The target is thioredoxin from an unclassified Pseudomonas.

Target sequence: MPLIPVHGLSDLRELLESTRRQHPSLLLVGSQQWPPCVELQPKIALLATVLPEIRFYAFNVDDYEEDFLHIPLMELFSARQIKYLPSQVLLPCNGEARVISTANVQEIEQELADMH

Starting binder sequence: MRRLSAATRRRIRELARRFRAVARDLELDARLRVRRADPESNIVVIDISFRWPRQNAILRGRSVIRND

Structure prediction before any mutation:
């Protein structure tokens, strides 16, 4: 099951700001310019196939074409403490988004097992 | 019309303030350049970049605004 791409600032903001969701979710934030992001993506895609109850999203900063100056995007990252690439945003069914910043898929998998 | 209007200068200062704040908060290397398309133009060009220094990933943007 492929990761669901997030294509715009308004969709990204809504995903990050919601505190009630039908499915536990993970947002992967990255860039094709940074090899650990590139290497992590297929590993997360594999997790998505074995954890069908979780919705997996991807946001690639390189593909953000909606905001010409990128300031509003970076302001959203600052407000949500998304400082590093790659980052994962854990989105529980109920509760606030939580950011982890790791390239280690086993660590991500553990965090997902602890999230409900 | 060579001078930027007060409204245009205010808009540019506000953008610069937001730019510097987010660059500081996220610890990004950041550059902002403001120029006129030419000396008589009412078109102001703003170029920005944000670079993640440890990941060496960069985002670049350009905006044009009209001097009123």
């Amino acid at each position: 099951m492929p990761l669901i791409p997030v294509h715009g600032l308004s969709d990204l903001r809504e995903l990050l700001e919601s505190t009630r969701r039908q499915h536990p979710s993970l947002l992967l934030v990255g860039s094709q310019q940074w090899p650990p992001c590139v290497e992590l993506q297929p590993k997360i895609a594999l997790l998505a196939t074995v954890l069908p109850e979780i919705r997996f999203y991807a946001f690639n900063v390189d593909d953000y074409e909606e905001d010409f100056l990128h300031i509003p995007l970076m302001e959203l990252f600052s407000a949500r403490q998304i400082k590093y690439l790659p980052s994962q945003v854990l989105l529980p069914c109920n509760g606030e988004a939580r950011v982890i910043s790791t390239a280690n898929v086993q660590e991500i998998e553990q965090e997902l097992a602890d999230m409900h | 019309m060579r001078r930027l209007s007060a409204a245009t200068r205010r808009r540019i200062r506000e953008l610069a303030r937001r730019f510097r704040a987010v660059a500081r908060d996220l610890e990004l290397d950041a550059r902002l350049r403001v120029r006129r398309a030419d000396p008589e133009s009412n078109i102001v060009v703003i170029d920005i970049s944000f670079r993640w220094p440890r990941q060496n990933a960069i985002l670049r943007g350009r905006s044009v605004i009209r001097n009123d």

All structures and binding effects here are model predictions, and experiments might show something different.

## Design 1: Q55G/L59F

The starting binder is the first template. Its loop residue Q55 lies against the target's W34 and L85, while L59, on strand 3, rests on the target's H70. In the Q55G/L59F variant, the predicted interaction with the target is greatly weakened.

F59 still meets H70, but G55 only grazes W34 and leaves L85. The binder's R54 finds the target's Y84, while contacts with the target's L69 and V61 are lost elsewhere. Removing the side chain at 55 probably leaves the loop less well anchored, though the phenylalanine may also contribute.

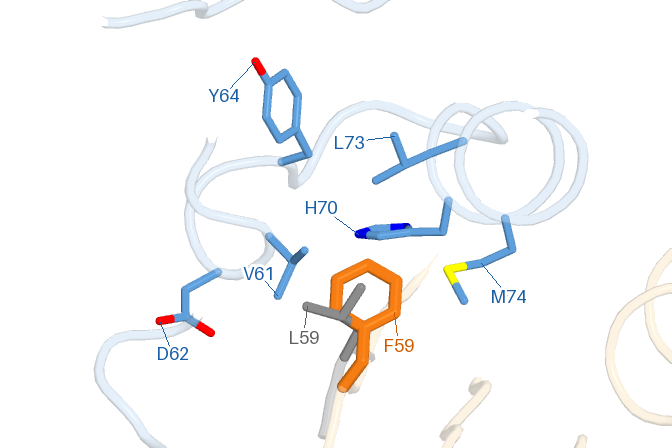
L59F near the target's V61, H70 and M74, with the old side chain in gray, the new one in orange and target residues in blue. Only one of the repeated predictions is pictured each time, with dashes for its possible hydrogen bonds; the text goes by what most predictions agree on, which may be fewer bonds.

## Design 2: R33T/I48T/I58T

The binder's R33, on strand 1, has no lasting contact with the target. I48, on strand 2, touches the target's L69, and I58, on strand 3, hydrogen-bonds through its backbone to the target's Q33. Given R33T/I48T/I58T, the binder will likely bind the target better, and this becomes the template.

T48 and T58 keep those interactions, and T33 stays out of contact. Threonine, like isoleucine, branches at the beta carbon and suits a strand, but it is smaller and more polar. The contacts do not explain the gain, and no single mutation can be credited.

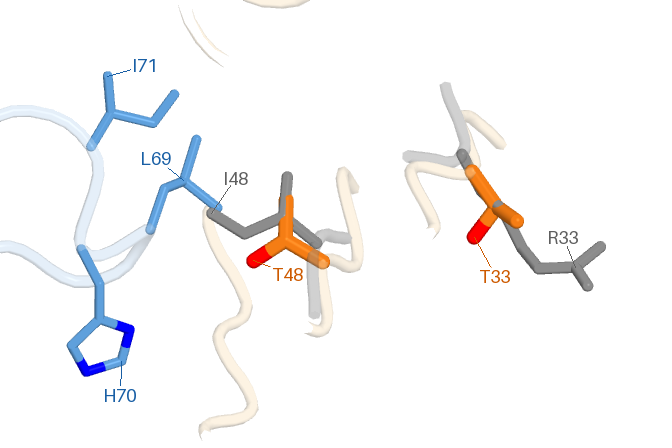
I48T and R33T, shown with the target's L69, H70 and I71.

## Design 3: T48D/L59F

In the new template, T48 sits against the target's L69 and L59 against its H70. The forecast for T48D/L59F is a probable large impairment of binding.

D48 remains beside L69, a poor partner for a charged group that prefers water. F59 trades H70 for the target's S31, V61, D62 and L85, and the binder's A57 loses the target's Q33. Either the misplaced charge or crowding by the ring could be responsible.

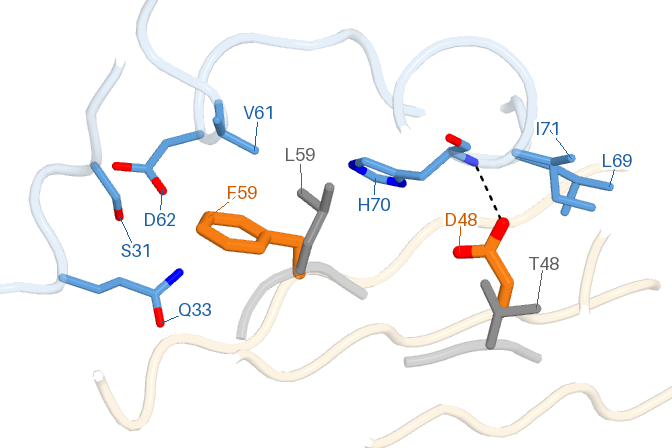
L59F and T48D with target residues including S31, V61, D62 and L69.

## Design 4: L15I/F19M/F50S

On helix 1, the binder's L15 touches the target's L69 and F19 touches its I71. F50, on strand 2, covers the target's H70 and M74. In the L15I/F19M/F50S variant, the modelled interaction is much weaker.

No reliable bound arrangement emerges, so there are no new contacts to read. Losing both aromatic rings, one of them to a small polar serine, plausibly strips away important hydrophobic packing.

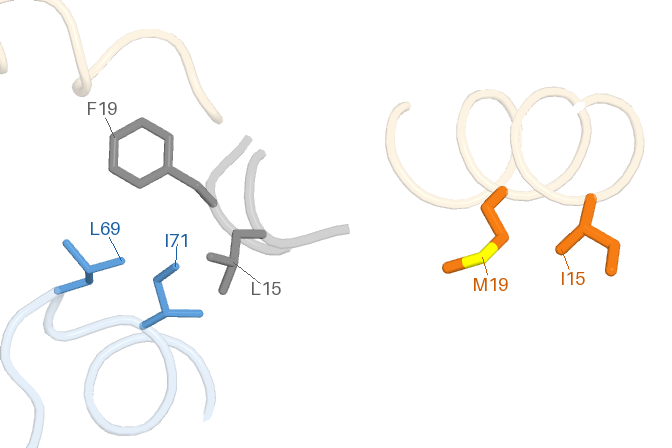
F19M and L15I near the target's L69 and I71, with the variant overlaid on the template's pose.

## Design 5: L28V/R60G

The binder's loop residue L28 only brushes the target's M74, and R60, on strand 3, is similarly marginal at H70. With L28V/R60G, the binder will likely bind far worse.

Neither new residue holds a contact. The binder's L59 gains the target's M74, but A57 loses Q33, and the backbone hydrogen bond from the binder's R62 to the target's F68 disappears. Flexible glycine may loosen strand 3, a reminder that residues with little direct contact can support those that have more.

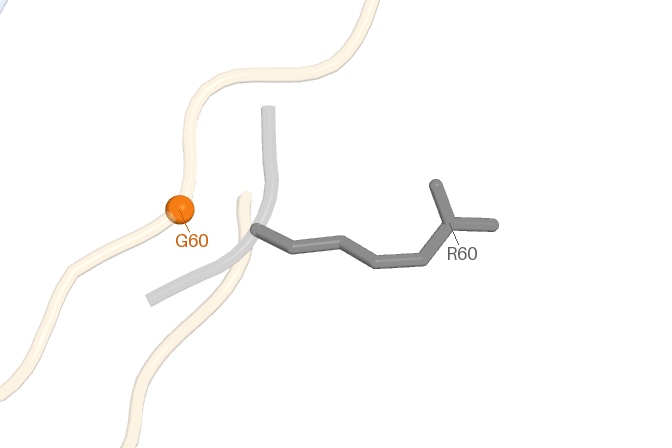
R60G, with no target residue near enough to be drawn.

## Design 6: R18E/L26F/R54E

R18, on helix 1, leans on the target's I71 and forms a salt bridge with its E75. L26 nestles among the target's M74, F77, S78 and K83, and R54 skims its W34. For R18E/L26F/R54E, the prediction is a probable severe impairment.

The model cannot place this binder with confidence. Glutamate at 18 would turn attraction to E75 into repulsion, and phenylalanine may be too bulky at 26, but these effects cannot be separated from that of R54E.

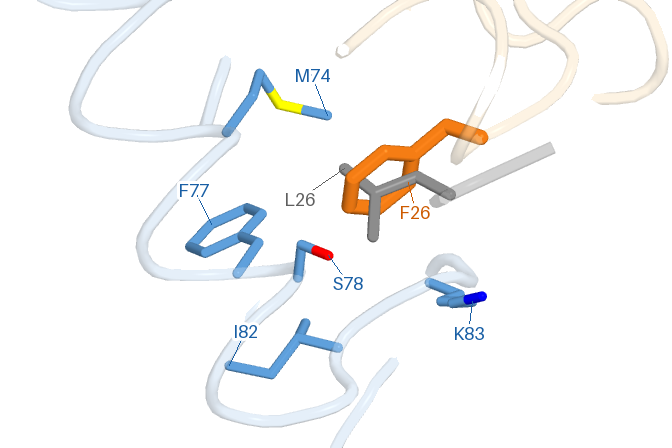
L26F with the target's M74, F77, S78, I82 and K83.

## Design 7: T48V/Q55Y

The binder's T48 contacts the target's L69. In this template, Q55 both touches the target's W34 and L85 and hydrogen-bonds to the L85 backbone. In the T48V/Q55Y variant, the computed interaction is sharply weakened.

V48 keeps L69, while Y55 retains the glutamine's interactions and adds the target's Y84. The contacts offer no explanation for the drop, and touching more of the target evidently does not guarantee a better prediction.

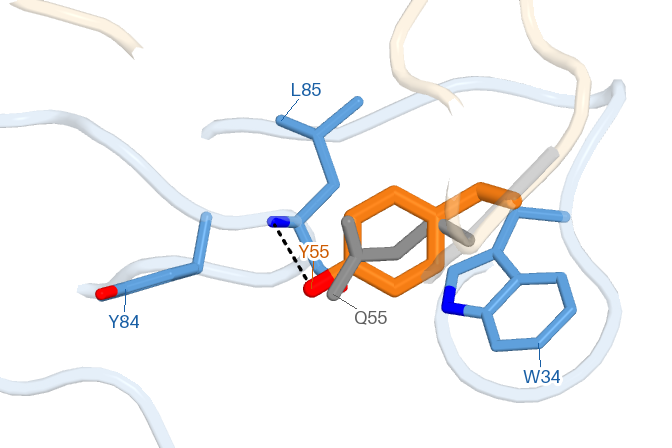
Q55Y beside the target's W34, Y84 and L85.

## Design 8: E27P/Q55L

The binder's E27, just after helix 1, forms a salt bridge with the target's K83, and Q55 meets the target's W34 and L85. If the binder is given E27P/Q55L, it will likely bind much worse.

P27 rests on the target's K83 and Y84 but has no charge to pair with the lysine. L55 keeps the packing but loses the hydrogen bond to L85. A new bond from the binder's T48 to the target's L69 backbone apparently cannot make up for these polar losses.

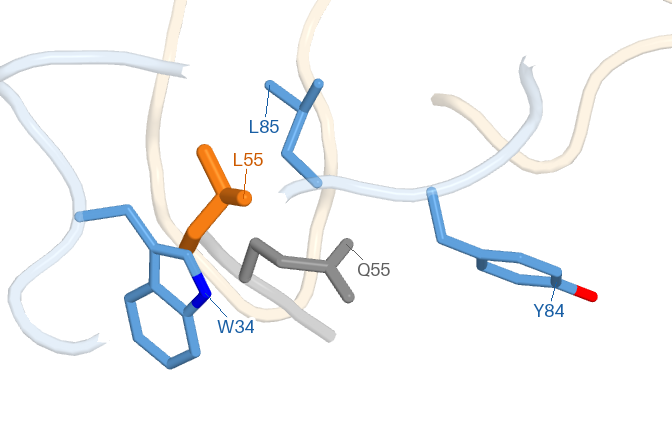
Q55L beside the target's W34, Y84 and L85.

## Design 9: A57V/S63A

Both positions lie on the binder's strand 3, with A57 against the target's Q33 and S63 against its L69. A57V/S63A is a probable improvement in binding, and it becomes the template, carrying the earlier threonines with it.

V57 reaches the target's S31 and L85 as well as Q33, A63 keeps L69, and the binder's L59 picks up the target's V61. Valine favors strands and seems to fill space that alanine left open, while alanine at 63 offers leucine a nonpolar neighbor. Either or both may account for the gain.

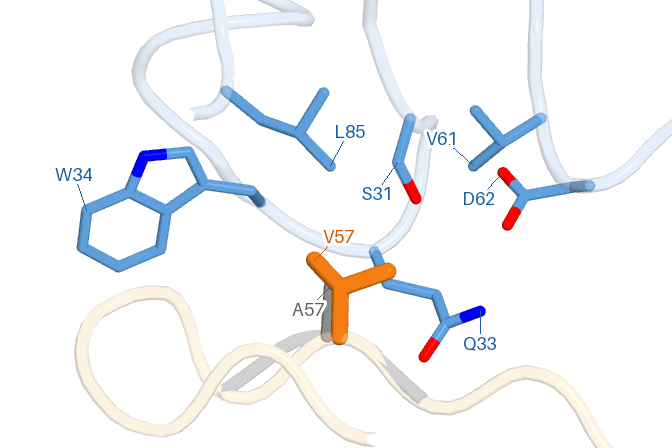
A57V among target residues including S31, Q33 and L85.

## Design 10: L28I/A63F

The binder's L28 is at the fringe of the target's M74, and A63 touches the target's L69. In the L28I/A63F variant, the predicted interaction is greatly weakened.

I28 remains marginal, while F63 lies on the target's F68 instead of L69. The ring may be too large for the spot alanine occupies, although isoleucine could also disturb the loop at 28.

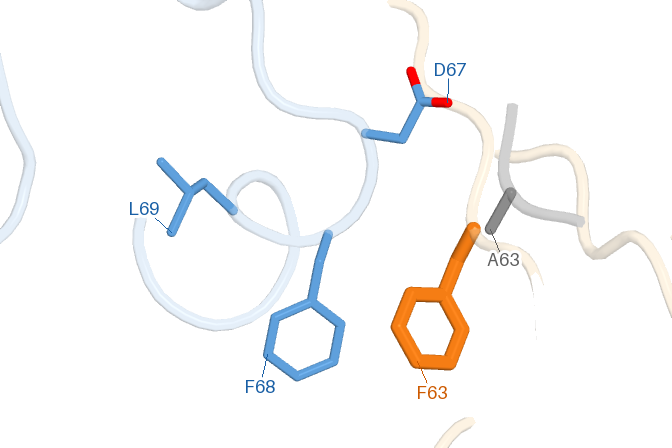
A63F with the target's D67, F68 and L69.

## Design 11: V22I/L26N

On helix 1, V22 contacts the target's M74 and E75, and L26 fits among its M74, F77, S78 and K83. Given V22I/L26N, the binder will likely bind the target worse.

I22 adds the target's I71, but N26 exchanges all of leucine's packing for a hydrogen bond to S78. The binder's D25 loses its own bond to S78, and E27 gives up the K83 salt bridge for a hydrogen bond to the target's Y84. A polar amide seems a poor substitute on this largely hydrophobic patch.

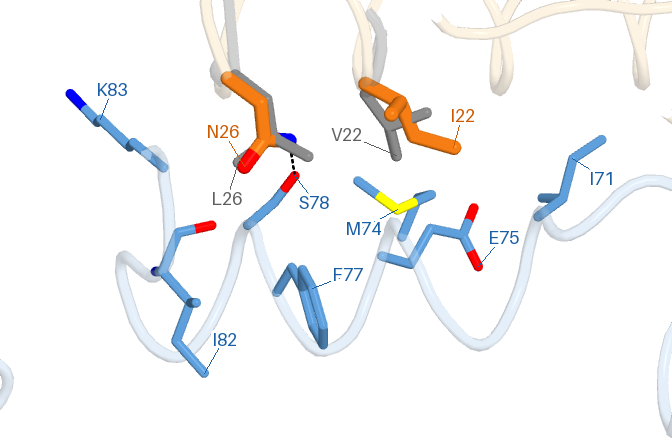
L26N and V22I with target residues including I71, M74, F77 and S78.

## Design 12: V22L/L59F/A63V

The binder's V22 meets the target's M74 and E75, L59 meets V61 and H70, and A63 meets L69. The outlook for V22L/L59F/A63V is a probable impairment.

L22 adds the target's I71, and F59 extends to its Y64, L73 and M74. However, the binder's V63 and T48 both leave L69, with T48 hydrogen-bonding to the target's H70 instead, and the bond from D25 to the target's S78 breaks. The larger side chains may win local contacts by shifting their neighbors out of position.

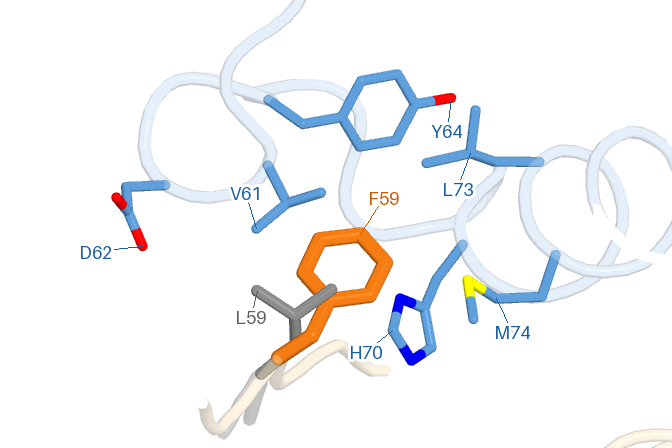
L59F among target residues including V61, Y64, H70, L73 and M74.

## Design 13: L59A/A63I

Here again, the binder's L59 starts against the target's V61 and H70, and A63 against its L69. In the L59A/A63I variant, the modelled interaction is weakened.

A59 hardly reaches its partners, and I63 moves to the target's F68 and I71. The binder's L15 gains I71, but T48 loses L69 and W52 loses the target's F77. Alanine probably leaves a gap at 59, and, like phenylalanine and valine, isoleucine at 63 fails to keep L69.

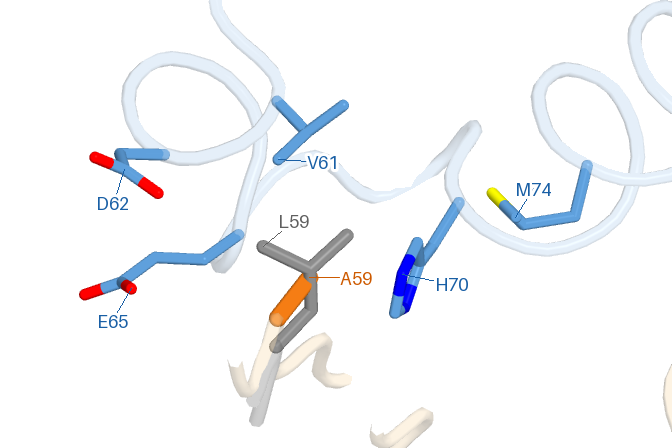
L59A with target residues including V61, H70 and M74.

## Design 14: R18F/R54K/G61A

The binder's R18 touches the target's I71 and pairs with its E75. R54 brushes the target's W34, and G61, on strand 3, lightly meets its F68, L69 and H70. With R18F/R54K/G61A, the binder is predicted to bind less well.

F18 contacts I71 and E75 but cannot form a salt bridge. K54 stays peripheral, and A61 settles against the target's E66 and L69. Nearby contacts reshuffle, with the binder's V22 losing E75 and D25 bonding to the target's Q81. The missing charge pair is a plausible cause, though it is not tested alone.

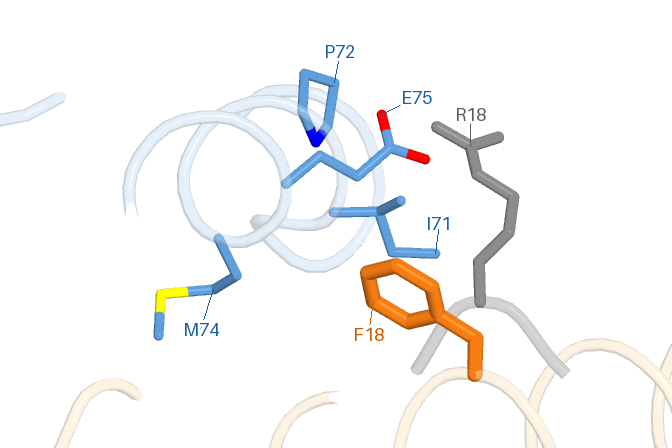
R18F with the target's I71, P72, M74 and E75.

## Design 15: L15F/L28P

In this template, the binder's L15 only grazes the target's L69 and I71, as L28 does its M74. L15F/L28P points to a probable large impairment.

F15 reaches the target's F68 and I71, and the binder's F19 gains M74. But P28 makes no stable contact, and the binder's L26 and E27 both lose the target's K83, salt bridge included. Proline's restricted backbone may reshape the loop that presents them.

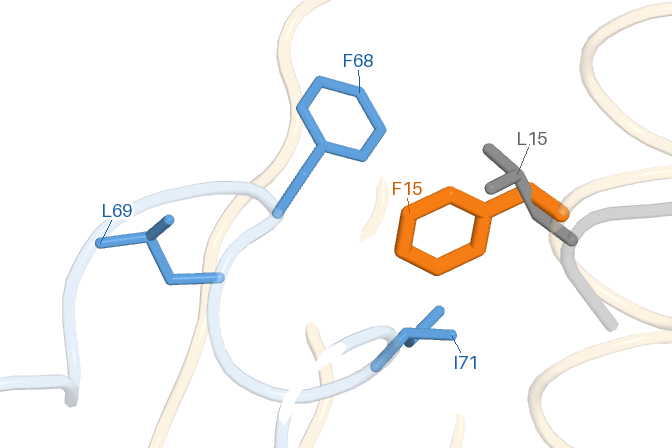
L15F with the target's F68, L69 and I71.

## Design 16: F19W/F50N/L59M

The binder's F19 rests on the target's I71, F50 on its H70 and M74, and L59 on its V61 and H70. In the F19W/F50N/L59M variant, the computed interaction is drastically weakened.

As in design 4, no trustworthy binding mode is found. Both designs alter F19 and put a small polar residue at 50, suggesting that one or both phenylalanines are central to the interface or the binder's fold.

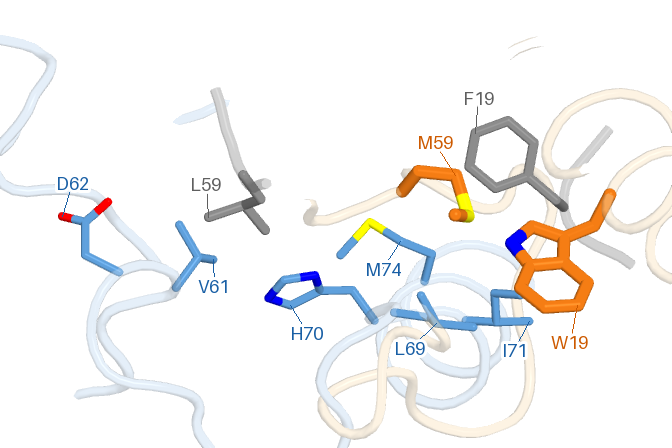
L59M and F19W near target residues including V61, H70, I71 and M74, with the variant overlaid on the template's pose.

## Design 17: F19Y/L26I/L59F

The binder's F19 contacts the target's I71, L26 its M74, F77, S78 and K83, and L59 its V61 and H70. If the binder is given F19Y/L26I/L59F, it will likely bind far worse.

Y19 keeps I71, but I26 no longer reaches M74 or F77. F59 again spreads to the target's Y64, L73 and M74, and the binder's R60 gains a backbone bond to H70 while F50 loses that histidine. Leucine's shape seems to matter at 26, and the ring at 59 may displace F50.

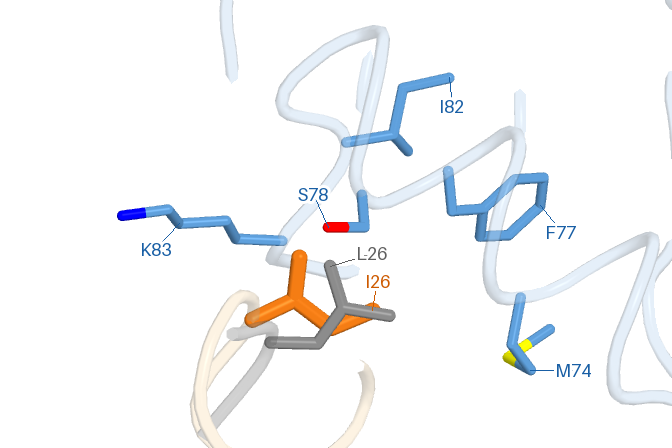
L26I with the target's M74, F77, S78, I82 and K83.

## What the predictions favor

The best binder overall is design 9, which carries R33T/I48T/A57V/I58T/S63A and is predicted to bind far better than the starting sequence.

Final binder sequence: MRRLSAATRRRIRELARRFRAVARDLELDARLTVRRADPESNIVVIDTSFRWPRQNVTLRGRAVIRND

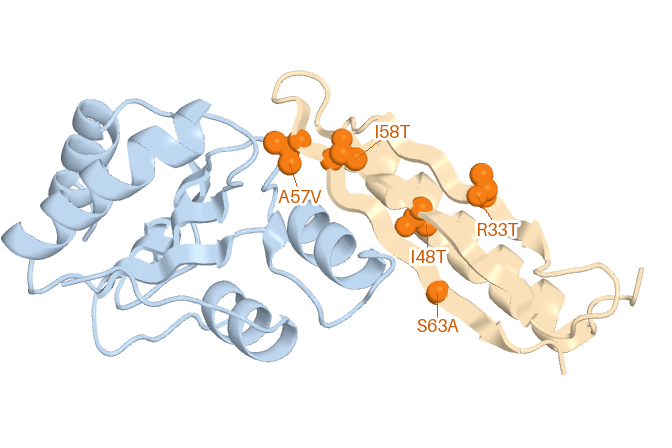
The whole final complex, with the target in pale blue, the binder in pale orange and side chains that differ from the start as orange spheres.

The predictions favor well-fitted hydrophobic side chains over the target's stretch from L69 to F77. On the binder, this means F19 against I71, V22 and L26 around M74, F50 over H70 and M74, and I46, T48 and a small A63 at L69. The binder's W52, never mutated here, spans the target's M74, F77 and L85 and hydrogen-bonds to the K83 backbone. Nearby, medium-sized aliphatic residues are favored, with the binder's V57 at S31, Q33 and L85, and its L59 at V61 and H70.

Polar interactions frame this surface. The favored binder keeps a positive R18 for the target's E75, a negative E27 for K83, D25 for S78, and Q55 beside W34 and L85. Its strand 3 adds backbone hydrogen bonds from T58 and R62 to the target's Q33 and F68.

The predictions disfavor polar residues at binder positions 26 and 50, charge at 48, bulk at 63, phenylalanine at 59, loss of either salt bridge, proline at 27 or 28, and glycine at 55 or 60. Because every design combines mutations, these preferences are inferences, but together they favor preserving the existing fit over adding contacts with larger side chains.